A minibinder against a Crp-type helix-turn-helix protein

The target is a Methylobacterium protein containing a Crp-type helix-turn-helix domain, a fold commonly used to bind DNA. Its site combines a helical surface with neighbouring strands and loops. All structures and binding changes here come from computation, not from experiment.

Target: MASAFIRRLKQAGPLSDLEQDVLLSLVVNPQDVAARQDIIGQHAAPVFLLMSGLACRYATLPDGTRRIAAFIIPGDLVGSSAGFTSGLPWHVGTLTRCSVAELSRPDLCTLTRTYPGIRCALRWLMQDELNRVRAWLLNDSQPSLQRVAHLLCELQARLEAVGLTGQGELSLSQADLADAAAISHVHVSRVLQTLFSERLVSLGHQKLTLTDVPRLRALAGFDPGYLAAGVAELAADDLLGGG

Starting binder, 94 residues: MEFEEEIAELFEKYAKALRKVPHSDAEEIVEILEDALDPDGEDSLNLAEFNYDFFQELVEYYEERYSGEDDEEFIEVLKEFVKELERKIEEAES

This is the structural model for those sequences.
């Protein structure tokens, strides 16, 4: 559980044993949150660490439909203040049963001022999220088959990077995937059945397994390079004296 | 006799039933049922479970937005399909 957090942050660069220990000391009293519920903090402007399960950032559009703008996996840090102050009605909610820890924003700020490795890792997390937002923006222009395939490939790659997917199994409902792809529930069902008939996925009760990841990536036009790009950018910033 | 044949017969039965229902979405659902049949049969149980989840969510969707008697027959046919499909899946898993 906590190892996904450290693995995630180590994608940005090395963390000393002391930095790892201090980060883990912030993870106190994880709480169970049932599926399909908003994650609510006890403090103003809370920061959440997802310990297990799958969550999302979403908004309810004026016509009452849900749009999912991001999947949140174990090891991710999520701030909730953007939903209250940005003029966009963003929320953070669970898609499965989750374990969630609320972290003190002042304590995080103190750690970023004290520990250079932690500061770089948290900057990388923000750049990584921005890169994924940009990738979703470009993906929204693709046909629905490519669009859904790309979302699945990205999620699988992210879970693999933190050691959580064994064989491409994803616990996604069809409704959640439809809302992430901005297509109807009926349409996502047709797309998934096409992927099944081409032997790219295996379908089952509330689970979906990617059975040929290389072929699915080719179909999606998925290049995982943007998931790794933050490492090089952060290192260049450090060398150029940005901090 | 064989599970995949039972599922194919069930899907065909309800595609025919839905063609008789005067609902604007019926033809699209019929196409999904006809397209969902597994030609090789090797993943029939997984396909059945996928369709069970889909149609159960679809029934919930229509029940939340249902506001007239014209929808009642359509929803009842879908509910019956989901119930029979669930039974077939439970028999195959036991």

The binder initially lays its second helix against the target's V186 and R190, a loop beside F196 and R199, and its third helix across H185, Q193 and L203. Each trial mutates the incumbent, the best design so far, and is judged against it.

With E to M at position 49 and D to S at position 53 introduced, predicted affinity falls. Both original residues rest against the target's H205, and D53 also hydrogen-bonds to that histidine and the Q206 backbone. The variant has no reliable modelled placement, so its contacts are unknown, and neither mutation can be blamed alone.

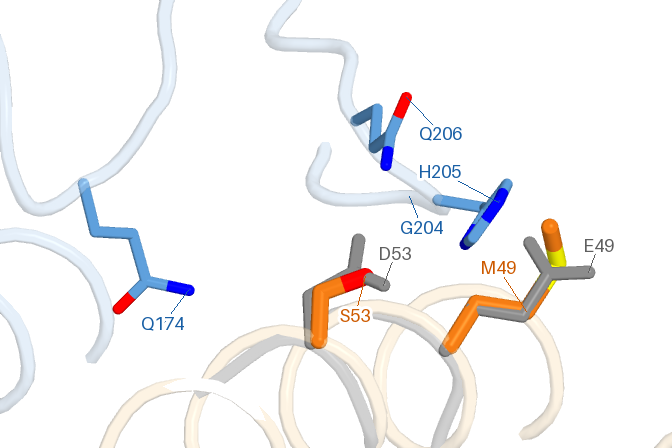
E to M at position 49 and D to S at position 53, overlaid on the earlier pose near target H205 and Q206, with old side chains gray, new ones orange and target residues blue. Only one of the repeated predictions is pictured each time, with dashes for its possible hydrogen bonds; only those that persist from model to model count as bonds in the text.

On the next prediction, D to Y at position 53 alone would make binding stronger. This third-helix residue gives up its hydrogen bonds and lies against the target's L203 and Q206. The binder shifts, its D25 reaching V186 and its E28 hydrogen-bonding to H187. Covering the leucine with a ring plausibly outweighs the lost polar contacts. The variant becomes the incumbent.

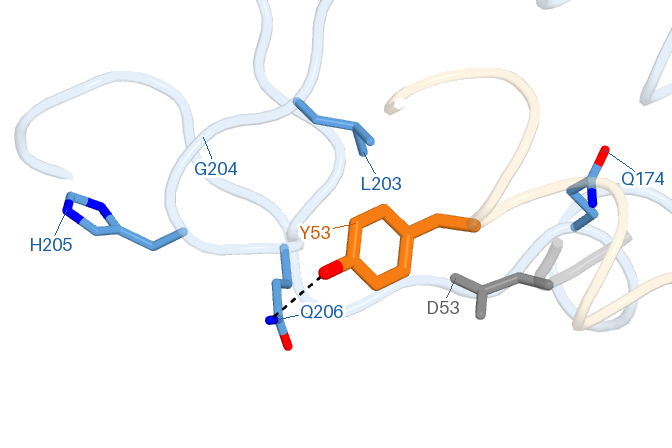
D to Y at position 53, with target L203, H205 and Q206.

Next comes D to I at position 25, and the predicted call is greatly reduced binding. The aspartate, in the second helix, touches the target's V186. Isoleucine might seem a natural partner for valine, but no trustworthy pose emerges, and the contacts leave the loss unexplained.

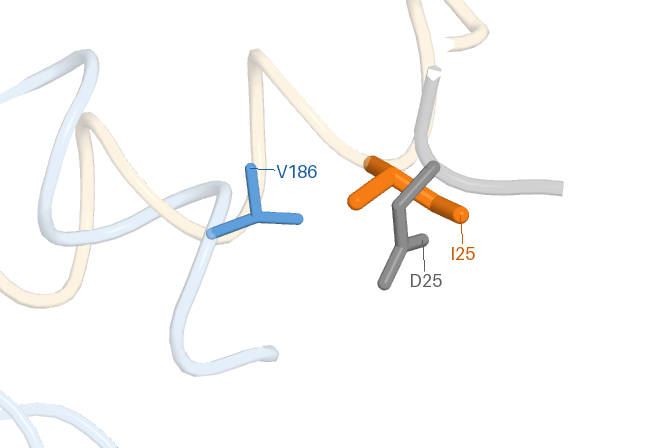
D to I at position 25, overlaid on the earlier pose beside target V186.

With L to S at position 58, in the third helix, computed affinity rises. Leucine presses on the target's H185, whereas serine only grazes it, Q174 and S189. Elsewhere, binder E28 trades H187 for a salt bridge to R190, and Y53 reaches G204 and H205. Removing bulk may let the helices settle more favourably. The serine is kept.

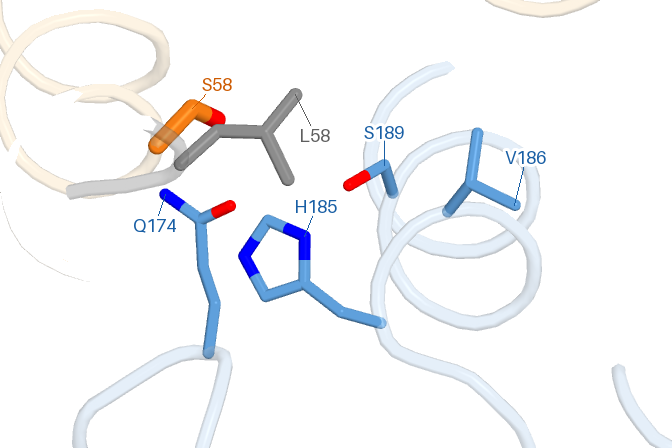
L to S at position 58, with target Q174, H185 and S189.

As modelled, N to E at position 46 would leave binding about the same. Asparagine, in the third helix, scarcely meets the target's F196; glutamate leans on it and pairs with R199. The cost of taking water from those charges may cancel their attraction. The incumbent stands.

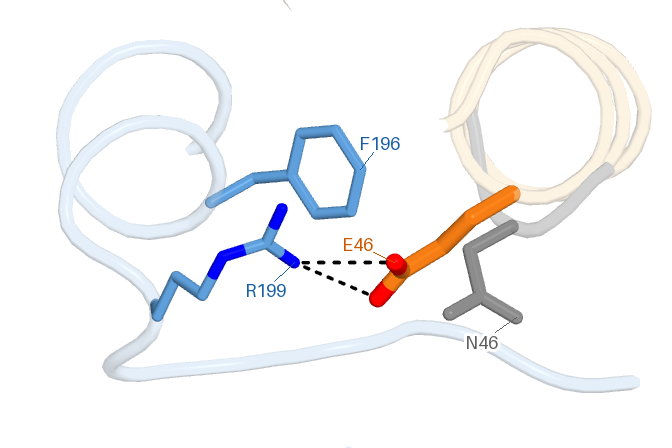
N to E at position 46, with target F196 and R199.

The following trial, E to I at position 42, is predicted to enhance binding. In the binder's loop, glutamate only brushes the target's R199, while isoleucine nestles against F196, S197 and R199. Binder P39 also meets S197, and D40 gains a backbone hydrogen bond to R199. A branched hydrocarbon probably suits the aromatic ring nearby. This mutation is carried forward.

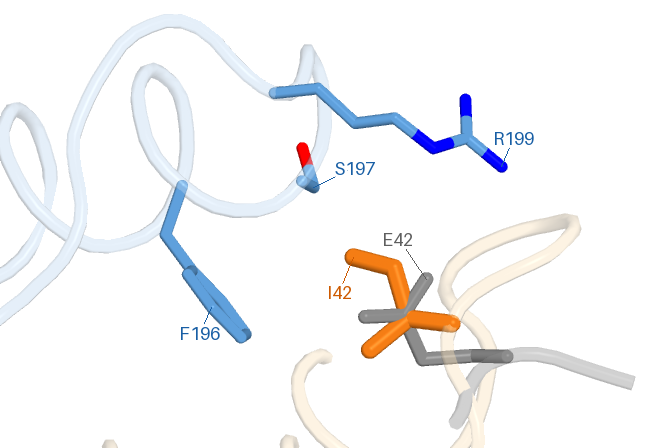
E to I at position 42, with target F196, S197 and R199.

With I to N at position 29, expected affinity holds roughly steady. The second helix loses this residue's contact with the target's V186, and binder I32 leaves S189, suggesting that neither contact contributes much. Isoleucine stays.

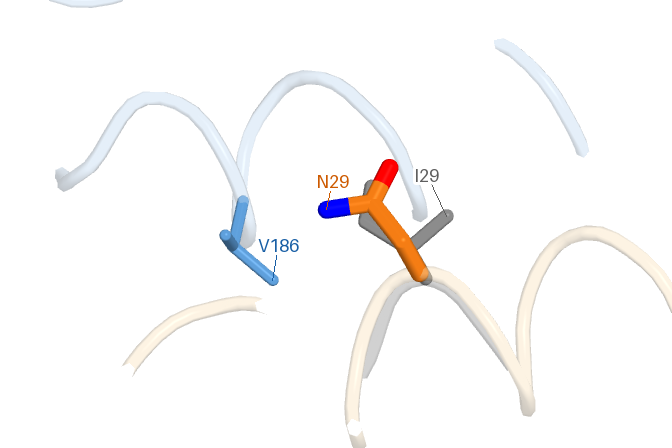
I to N at position 29, with target V186.

By prediction, F to L at position 54 together with Y to F at position 61 would make binding much stronger. Both lie in the third helix. Leucine keeps the backbone hydrogen bond to the target's Q174 and the contact with Q193, but exchanges packing on Q174, S189 and L203 for L192. Residue 61, shorn of its hydroxyl, leaves A175 and stays on H185. Binder E28 regains its hydrogen bond to H187, and A36 meets Q193. Smaller side chains may seat the helix better, though the credit cannot be divided. Both enter the incumbent.

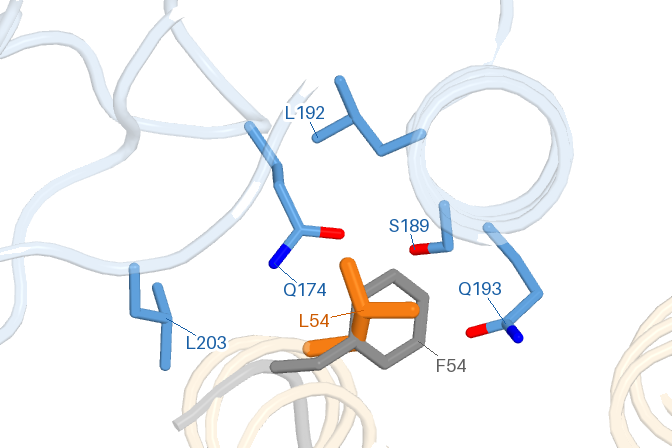
F to L at position 54, with target Q174, L192 and Q193.

Pairing A to E at position 36 with L to M at position 47 reduces predicted binding. Glutamate, in the second helix, adds a hydrogen bond to the target's Q193, which alanine merely touches. Methionine, in the third, largely loses leucine's hold on F196. Either weaker packing or a partly buried charge could be responsible, and neither mutation is kept.

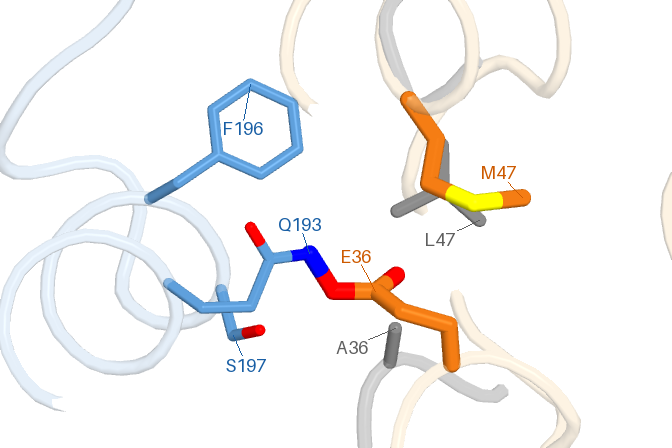
A to E at position 36 and L to M at position 47, with target Q193 and F196.

With I to F at position 32 and S to A at position 58, modelled affinity falls sharply. Phenylalanine meets the same target residues as isoleucine, S189, R190 and Q193, while alanine only skims H185. Binder E28 loses its bonds to both H187 and R190, although D35 gains a salt bridge to R190. The ring may crowd the second helix, but the mutations are not tested separately. Both are discarded.

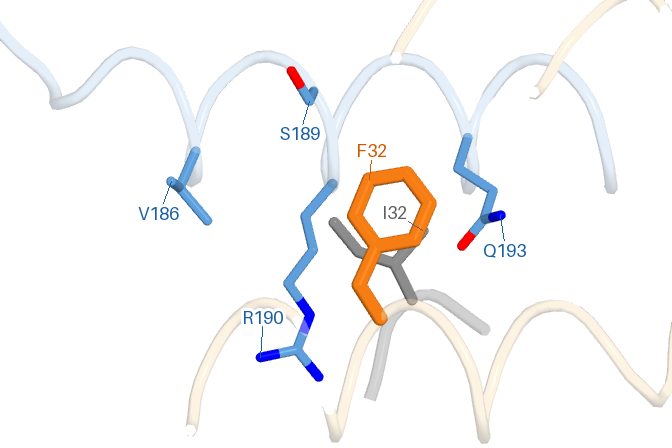
I to F at position 32, with target S189, R190 and Q193.

According to the model, Y to L at position 53 would make little difference to binding. Leucine still covers the target's L203 and adds G204, so nonpolar bulk seems to matter more than aromaticity. Tyrosine remains.

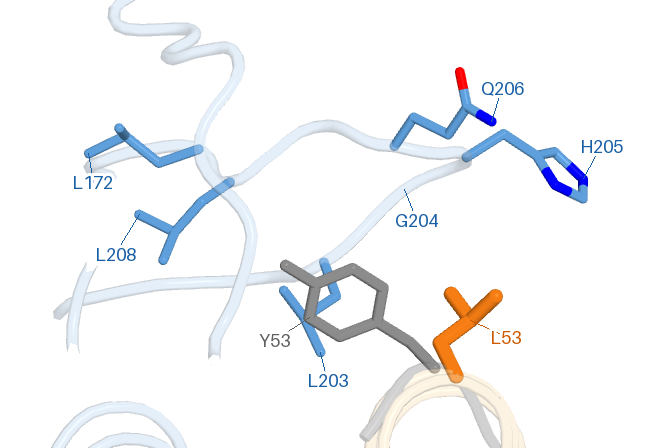
Y to L at position 53, with target L203 and G204.

For F to W at position 50, the prediction is essentially unchanged binding. Both rings project from the third helix against the target's L192, F196, V201, S202, L203 and L208. Tryptophan adds a hydrogen bond to Q193, but binder A36 and L54 lose touch with that glutamine, perhaps offsetting the gain. Phenylalanine is retained.

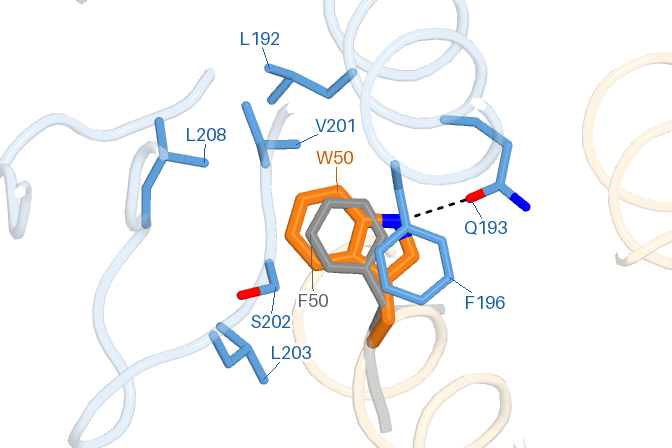
F to W at position 50, with target L192, Q193, F196 and L203.

With E to D at position 49, computed affinity hardly moves. Either acid only brushes the target's L203, so shortening it presumably costs little. The incumbent is unchanged.

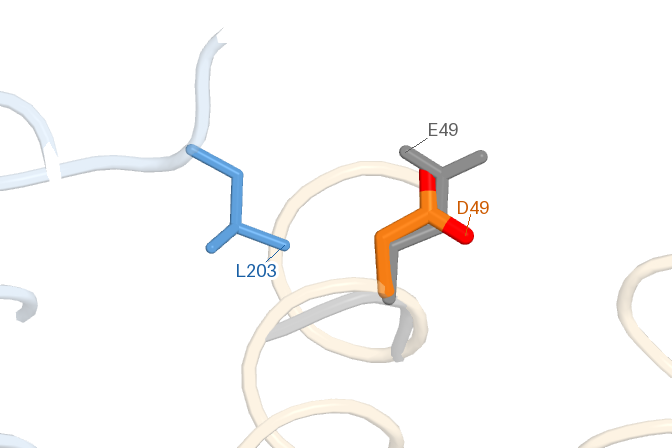
E to D at position 49, with target L203.

On this prediction, F to W at position 50 combined with Y to D at position 53 would make binding weaker. Tryptophan makes the same contacts as before, and aspartate still touches the target's L203. Since tryptophan alone is about neutral, aspartate is the likely cause, plausibly because a small charged group covers leucine poorly. The pair is dropped.

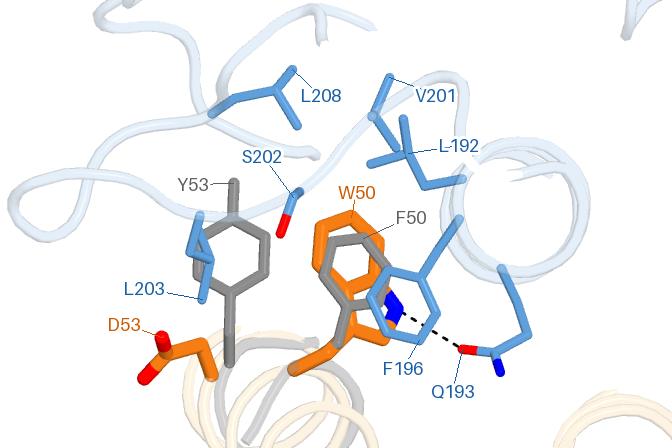
F to W at position 50 and Y to D at position 53, with target L192, F196 and L203.

Then come E to D at position 31 and F to T at position 61, with little predicted effect on binding. The shorter acid preserves the second helix's salt bridge from this position to the target's R190, and threonine still rests on H185. Binder E28 loses its own bridge to R190, while I32 gains a backbone hydrogen bond to Q193. These exchanges may balance, and the incumbent stays.

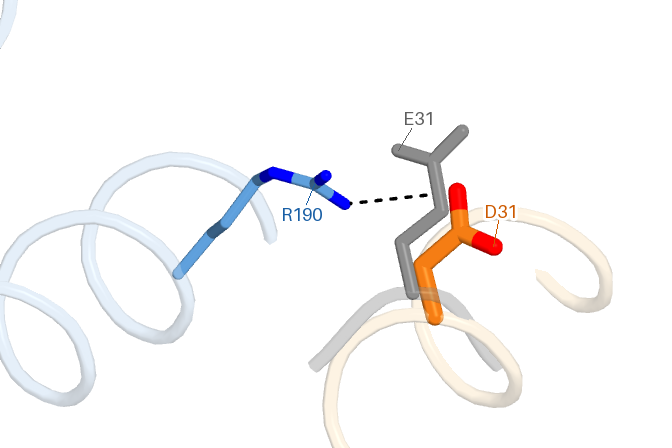
E to D at position 31, with target R190.

The best design is therefore the one from the eighth trial, carrying I42, Y53, L54, S58 and F61. It has a confidently modelled interface and is predicted to bind far better than the starting binder.

Final binder: MEFEEEIAELFEKYAKALRKVPHSDAEEIVEILEDALDPDGIDSLNLAEFNYYLFQESVEFYEERYSGEDDEEFIEVLKEFVKELERKIEEAES

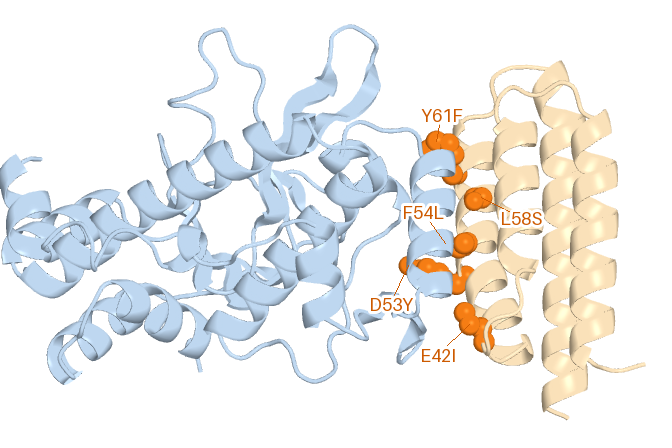
The final complex, with the target pale blue, the binder pale orange and side chains that differ from the start as orange spheres.

The predictions favor a nonpolar centre: an aromatic ring at binder position 50 against the target's L192, F196 and strand residues, tyrosine or leucine at 53 over L203, and isoleucine at 42 beside F196. They prefer serine to leucine at 58, and L54 with F61 as a pair, although a ring at 61 appears dispensable. Around this centre, binder acids at 28 and 31 meet R190, N51 hydrogen-bonds to Q193, and E57 to Q174 and H185, though the importance of these bonds is not tested in isolation. Added polar bonds from 46 or 50 bring no clear predicted gain. The substitutions to avoid are isoleucine at 25, aspartate at 53, and the combinations M49 with S53, E36 with M47, and especially F32 with A58.